Antibody mutations against a stress-response A/B barrel domain-containing protein

The target is a stress-response A/B barrel domain-containing protein from Bacteroidota: MKFYRPIVILVTVAMFMLTSCESSTNSPEKGIITHTVFFKLKHPKGSEAEKEFLAQAVALKSINTVMNMTQVTEIGQKNDFDLGLTMQFKNQADYDTYSNHPDHVEFVKNVWDKEVVDFMEIDYIVE

The starting antibody Fv, with VH and VL each numbered sequentially: VH: EVQLVESGAEVKKPGSSVKVSCKASGYTFSNYATHWVRQAPGQGLEWMGGINAGRGRTYYAQKFQGRVTITADESTSTAYMELSSLRSEDTAVYYCARGKRGSLGVIAVWGQGTTVTVSS VL: QSALTQPASVSGSLGQSVTISCTGTSSDIGDYGLFSWYQQHPGKAPNLMIYETKRHSGVSNRFSGSKSGNTASLTISGLQAEDEADYYCSSRVTLEDRVFGGGTKLTVL

All structures and effects described here come from computation, and none is measured by experiment.

Step 1. Are VH A53K and VL T94W together likely to hurt the interaction with the target?

Result: Yes, they likely hurt it badly. In the starting design, VL Thr94 rests against target Lys42 and Lys114, while VH Ala53 has no consistent partner. The mutant cannot be placed reliably on the target. Tryptophan may be too bulky here, but either mutation could be responsible. The starting design remains the current lead.

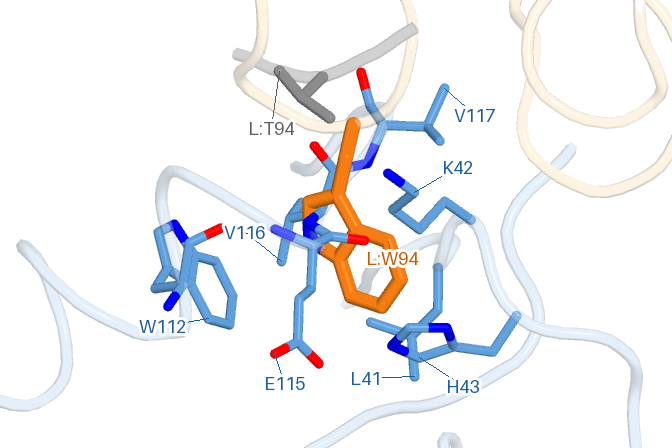
VL T94W near target Lys42, Trp112 and Val116, with the old side chain gray, the new one orange and target residues blue. Throughout, dashed lines are the polar contacts of just the one model drawn; a bond that most other predictions lack is treated as absent in the text.

Step 2. Were the binder to carry VL L34I, K54I and L95V, how would it fare?

Result: Likely far worse than the current lead. VL Leu34 lies against target Asp118, and VL Lys54 forms a salt bridge with target Asp80. VL Leu95 nestles among target Trp112, Asp113, Val116 and Phe119. No dependable complex emerges for the mutant, plausibly because it both removes a paired charge and shortens a hydrophobic anchor.

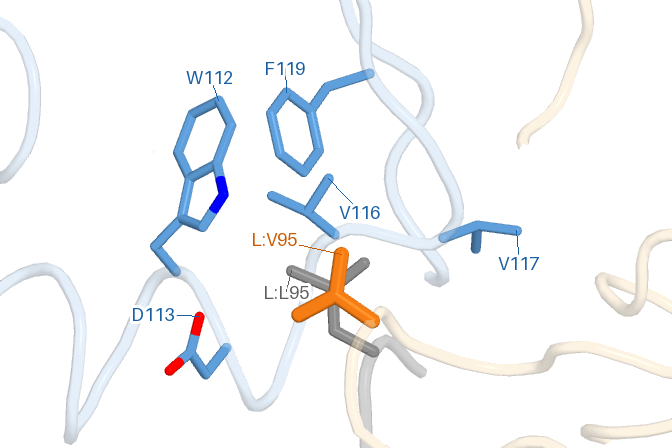
VL L95V beside target Trp112, Asp113, Val116 and Phe119.

Step 3. What effect do VH G54N and VL V93G have on affinity?

Result: Predicted affinity decreases. VH Gly54 makes no lasting contact, and VL Val93 only grazes target Lys42 and Val117. The mutant's placement is uncertain, and the contacts do not explain the loss.

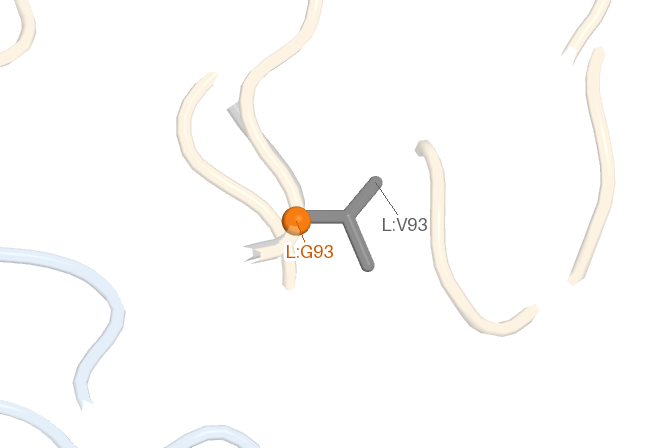
VL V93G, with no target residue close enough to be drawn.

Step 4. How do VH R55I and VL D31W alter recognition of the target?

Result: Recognition is predicted to worsen sharply. VH Arg55 forms a salt bridge with target Glu121 that isoleucine cannot supply, and VL Asp31, which skims target Lys40, gives way to a large ring. The missing charge is a reasonable suspect, but the mutations come together and yield no trustworthy complex.

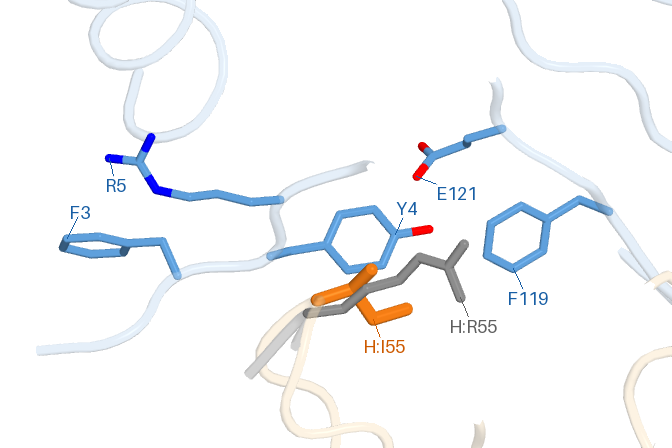
VH R55I near target Phe3, Tyr4, Arg5, Phe119 and Glu121.

Step 5. Is VL K54V alone likely to hurt the interaction?

Result: Yes, it likely does. Valine has neither the reach nor the charge to keep the salt bridge with target Asp80, and the binder no longer settles into a clear position. This isolated change suggests that the charge pair matters, and that its loss contributes in step 2.

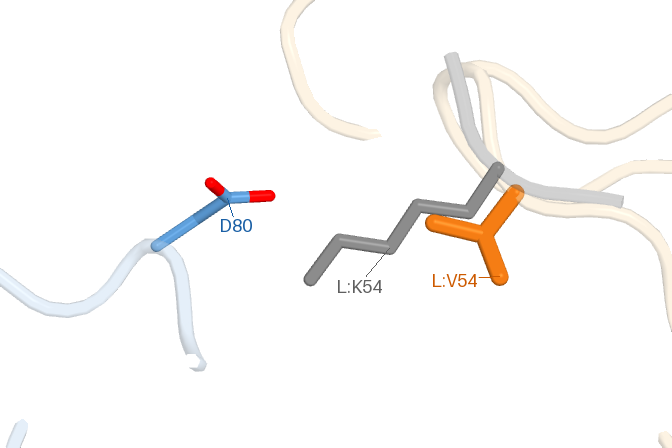
VL K54V beside target Asp80.

Step 6. With VH G54Q and VL T94S, how would the binder compare with the current lead?

Result: Likely better, and this variant becomes the current lead. VH Gln54, like the glycine before it, has no stable contact. VL Ser94 stays against target Lys114 but no longer leans on target Lys42. Shedding threonine's methyl group may let CDR-L3 sit more comfortably, although neither mutation can be credited separately.

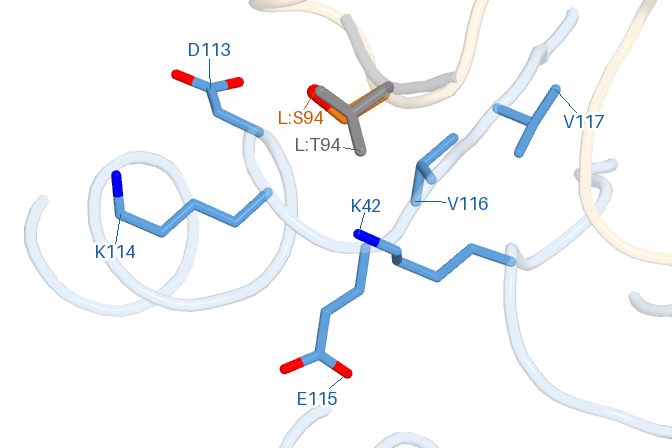
VL T94S among target Lys42, Asp113 and Lys114.

Step 7. What do VH G105H, VL S94D and VL E96Y do to affinity?

Result: Computed affinity falls steeply. In the current lead, the VH Gly105 backbone hydrogen-bonds to target Asp118, VL Ser94 touches target Lys114, and VL Glu96 forms a salt bridge with that lysine despite lying near acidic target Asp113. The mutant has no reliable bound arrangement. Loss of the salt bridge, a misplaced negative charge or crowding in CDR-H3 could each contribute.

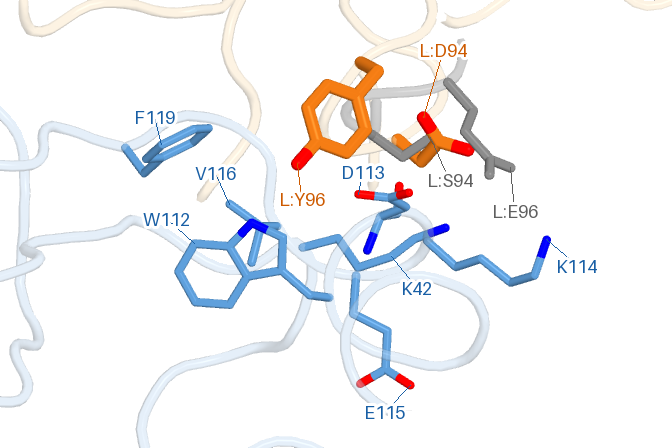
VL S94D and E96Y near target Lys42, Asp113 and Lys114.

Step 8. How does VH S103G alter recognition?

Result: Predicted recognition is essentially unchanged, and the current lead keeps its serine. The hydrogen bond from VH Ser103 to target Asp118 disappears, leaving glycine in faint contact with target Asp118 and Phe119. That bond seems dispensable, perhaps because the neighbouring CDR-H3 backbone also engages the aspartate.

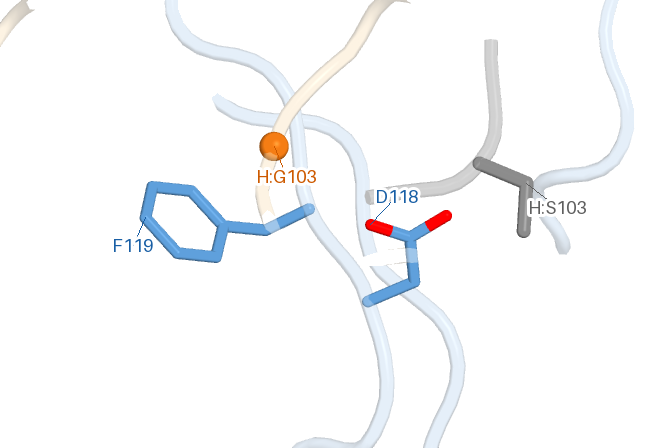
VH S103G beside target Asp118 and Phe119.

Step 9. Would VH G102L with VL L95R be likely to harm the interaction?

Result: Yes, probably severely. VH Gly102 only brushes target Asn79, Phe81 and Met120, whereas VL Leu95 occupies the largely nonpolar patch of target Trp112, Val116 and Phe119. Burying arginine's charge there would plausibly be costly. The mutant gives no convincing complex, however, and VH Leu102 may share the blame.

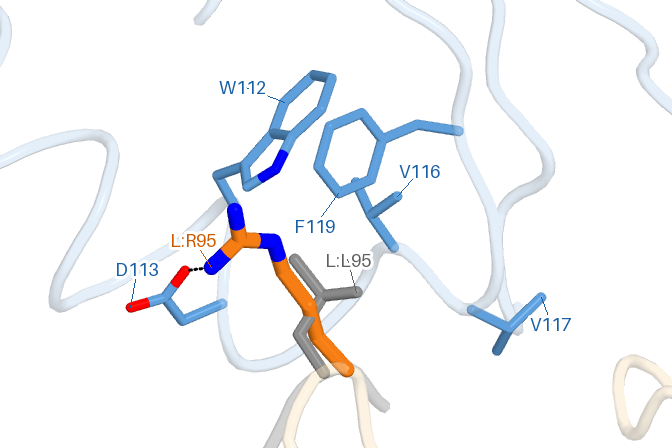
VL L95R beside target Trp112, Asp113, Val116 and Phe119.

Step 10. Were the binder to carry VH G102R, VL R92K and VL S94T, how would it fare?

Result: Likely worse than the current lead. VH Arg102 trades glycine's light contacts for a glancing one with target Glu121. VL Lys92 hydrogen-bonds to the backbone of target Val117, which arginine hardly reaches. VL Thr94 regains target Lys42, but VL Leu95 loses a backbone hydrogen bond with target Asp113. The starting design also has VL Thr94 and lacks that bond, hinting that serine seats the loop better.

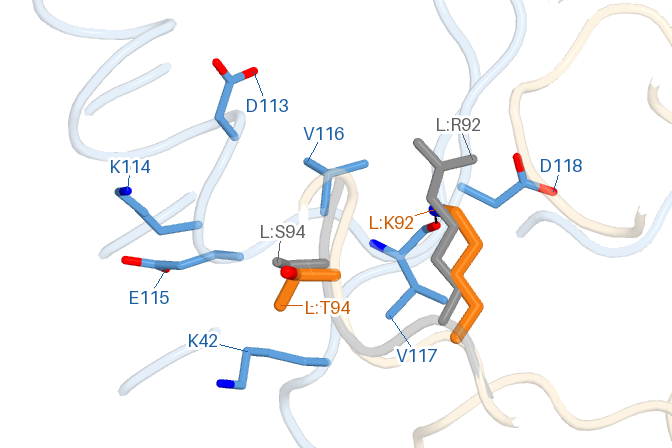
VL S94T and R92K near target Lys42, Asp113, Lys114 and Val117.

Step 11. What is the effect of VL Y32F on affinity?

Result: No discernible effect is predicted, and tyrosine stays. VL Tyr32 lies along target Lys42, His43 and Pro44, and phenylalanine keeps the lysine and proline contacts. The hydroxyl group and the histidine contact therefore appear to add little.

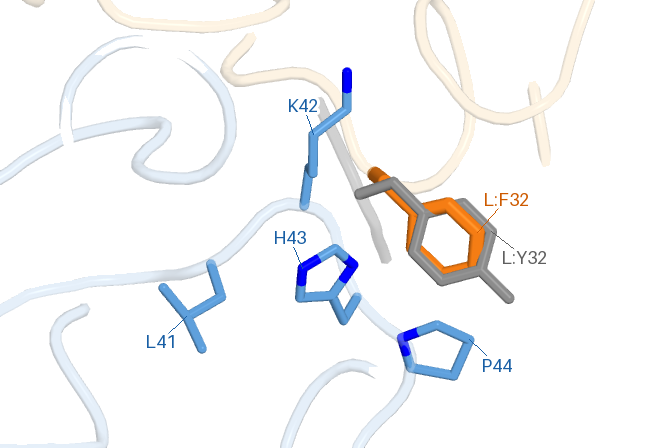
VL Y32F beside target Leu41, Lys42, His43 and Pro44.

Step 12. How does VL R92T change the way the binder recognises the target?

Result: Recognition is predicted to improve, and the mutation joins the current lead. VL Arg92 scarcely meets target Val117, whereas threonine packs against it. A compact, branched side chain with a methyl group probably suits this nonpolar neighbour better than a long, charged one. Here the gain belongs to a single mutation.

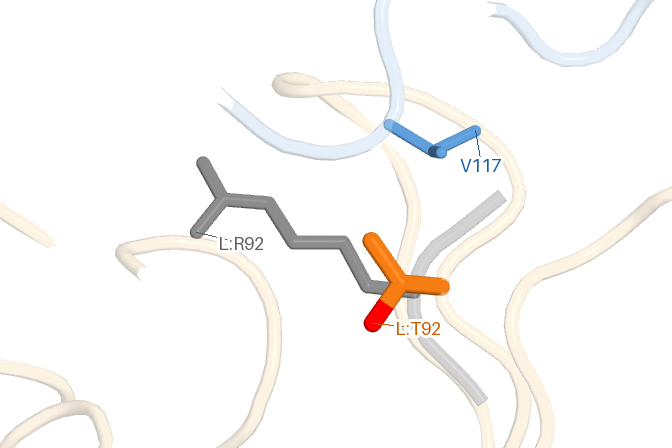
VL R92T beside target Val117.

Step 13. Are VL L34T, Y51W and L95V likely to hurt the interaction?

Result: Yes, the expected loss is large. VL Leu34 now rests on target Val117, and threonine there only grazes target Lys40 and Val117. VL Trp51 presses on target Asp80 more than tyrosine does, while VL Lys54 loses its packing there. VL Val95 keeps leucine's packing partners but drops the backbone hydrogen bond with target Asp113. These losses may add up, though their shares are unknown.

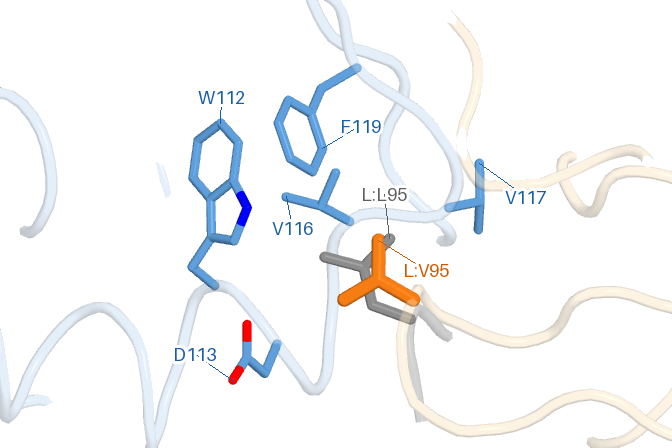
VL L95V among target Trp112, Asp113, Val116 and Phe119.

Step 14. How would a binder with VH S103W and G105Y fare against the target?

Result: Likely worse than the current lead. VH Trp103 replaces serine's hydrogen bond to target Asp118 with one to target Asp80, and lies against both aspartates and target Lys40. VH Tyr105 retains glycine's backbone bond and adds packing on target Asp118 and Phe119. Meanwhile, VH Leu104 comes away from target Phe119, and VL Tyr32 from target Lys42. The large rings seem to displace contacts worth more than those they create.

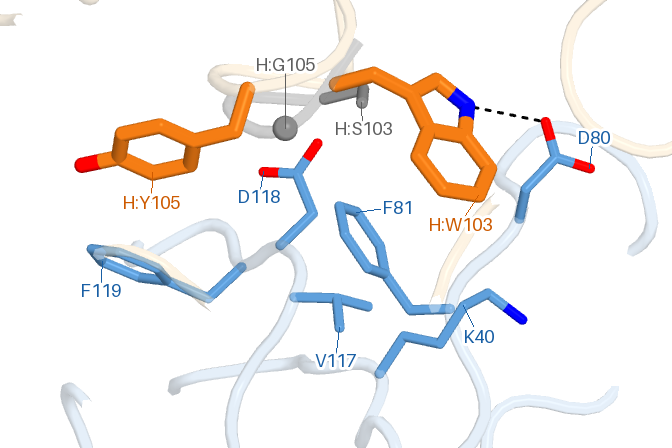
VH S103W and G105Y near target Lys40, Asp80, Asp118 and Phe119.

Step 15. What does VH G102N do to affinity?

Result: Modelled affinity stays about the same, so the current lead is unchanged. Glycine lightly touches target Phe81 and Met120, and asparagine makes fuller contact with the methionine. There appears to be room for a side chain, but a polar amide may gain little from a nonpolar partner.

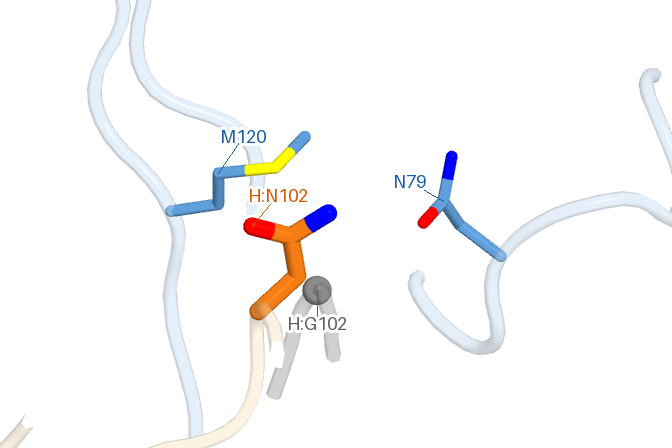
VH G102N beside target Asn79 and Met120.

Step 16. How do VL S94T and L95R alter recognition?

Result: Predicted recognition worsens greatly. VL Ser94 sits against target Lys114, while VL Leu95 packs against target Asp113, Val116 and Phe119 and pairs its backbone with those of the aspartate and valine. The mutant cannot be positioned with confidence. As in step 9, arginine may be a poor match for this patch, although the return of threonine could also cost something.

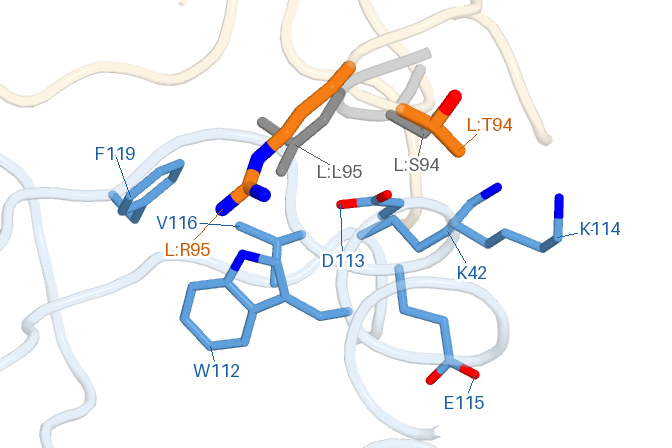
VL L95R and S94T near target Trp112, Asp113, Lys114 and Phe119.

Step 17. Are VH R57H, G102N and I107L likely to hurt the interaction?

Result: No, they should help, and all three enter the current lead. VH His57 exchanges arginine's salt bridge with target Asp113 for a hydrogen bond and close packing. VH Asn102 replaces glycine's faint contacts with a hydrogen bond to target Asn79, and VH position 107 has no regular partner before or after. The gain comes despite losing the VH Gly105 backbone bond to target Asp118 and the packing of VL Lys54 on target Asp80, whose salt bridge survives. Since VH G102N alone is neutral, the benefit presumably involves at least one of the other mutations.

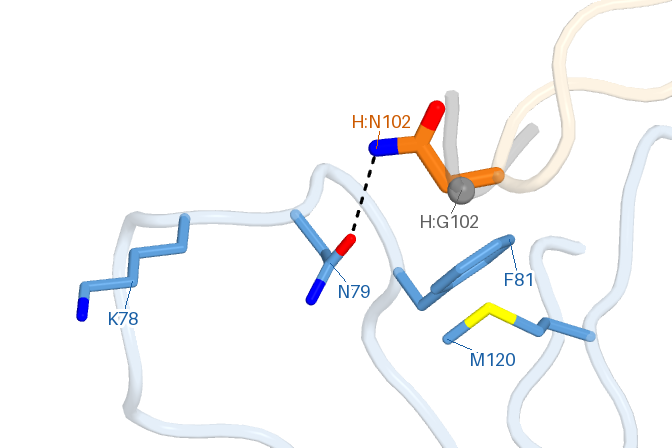
VH G102N among target Lys78, Asn79, Phe81 and Met120.

The best design overall is the one from step 17, predicted to be far better than the start and modelled with a confident interface. It carries VH G54Q, R57H, G102N and I107L, together with VL R92T and T94S.

Its sequence is: VH: EVQLVESGAEVKKPGSSVKVSCKASGYTFSNYATHWVRQAPGQGLEWMGGINAQRGHTYYAQKFQGRVTITADESTSTAYMELSSLRSEDTAVYYCARGKRNSLGVLAVWGQGTTVTVSS VL: QSALTQPASVSGSLGQSVTISCTGTSSDIGDYGLFSWYQQHPGKAPNLMIYETKRHSGVSNRFSGSKSGNTASLTISGLQAEDEADYYCSSTVSLEDRVFGGGTKLTVL

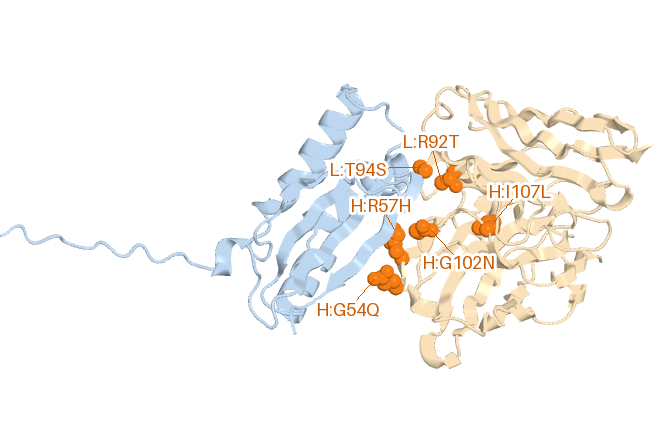
The whole final complex, with the target pale blue, the binder pale orange and side chains that differ from the start as orange spheres.

The predictions favor a binder whose CDR-L3 fits closely along the target from Trp112 to Phe119. VL Leu95 is central, combining hydrophobic packing with backbone hydrogen bonds to target Asp113 and Val116. Every variant with valine or arginine there fares far worse, though each carries other mutations too. Small neighbours are preferred: threonine at VL 92 against target Val117 and, less certainly, serine at VL 94 against target Lys114.

Around this patch, the favored design meets the target's charges with complementary side chains. VL Lys54 pairs with target Asp80, VH Arg55 with target Glu121, and VL Glu96 with target Lys114, although only the first pair is tested in isolation. Target Asp113 accepts a hydrogen-bonding histidine at VH 57, with VH Tyr59 packed alongside. In CDR-H3, VH Leu104 supplies a backbone bond to target Asp118 and a nonpolar side chain for target Phe119, while VH Asn102 offers an amide to target Asn79. Tyrosine and phenylalanine serve about equally at VL 32, as do serine and glycine at VH 103.

The predictions argue against replacing the paired charges with hydrophobic residues, shortening or charging VL Leu95, and putting large rings at both VH 103 and 105, where new contacts come at the expense of existing ones.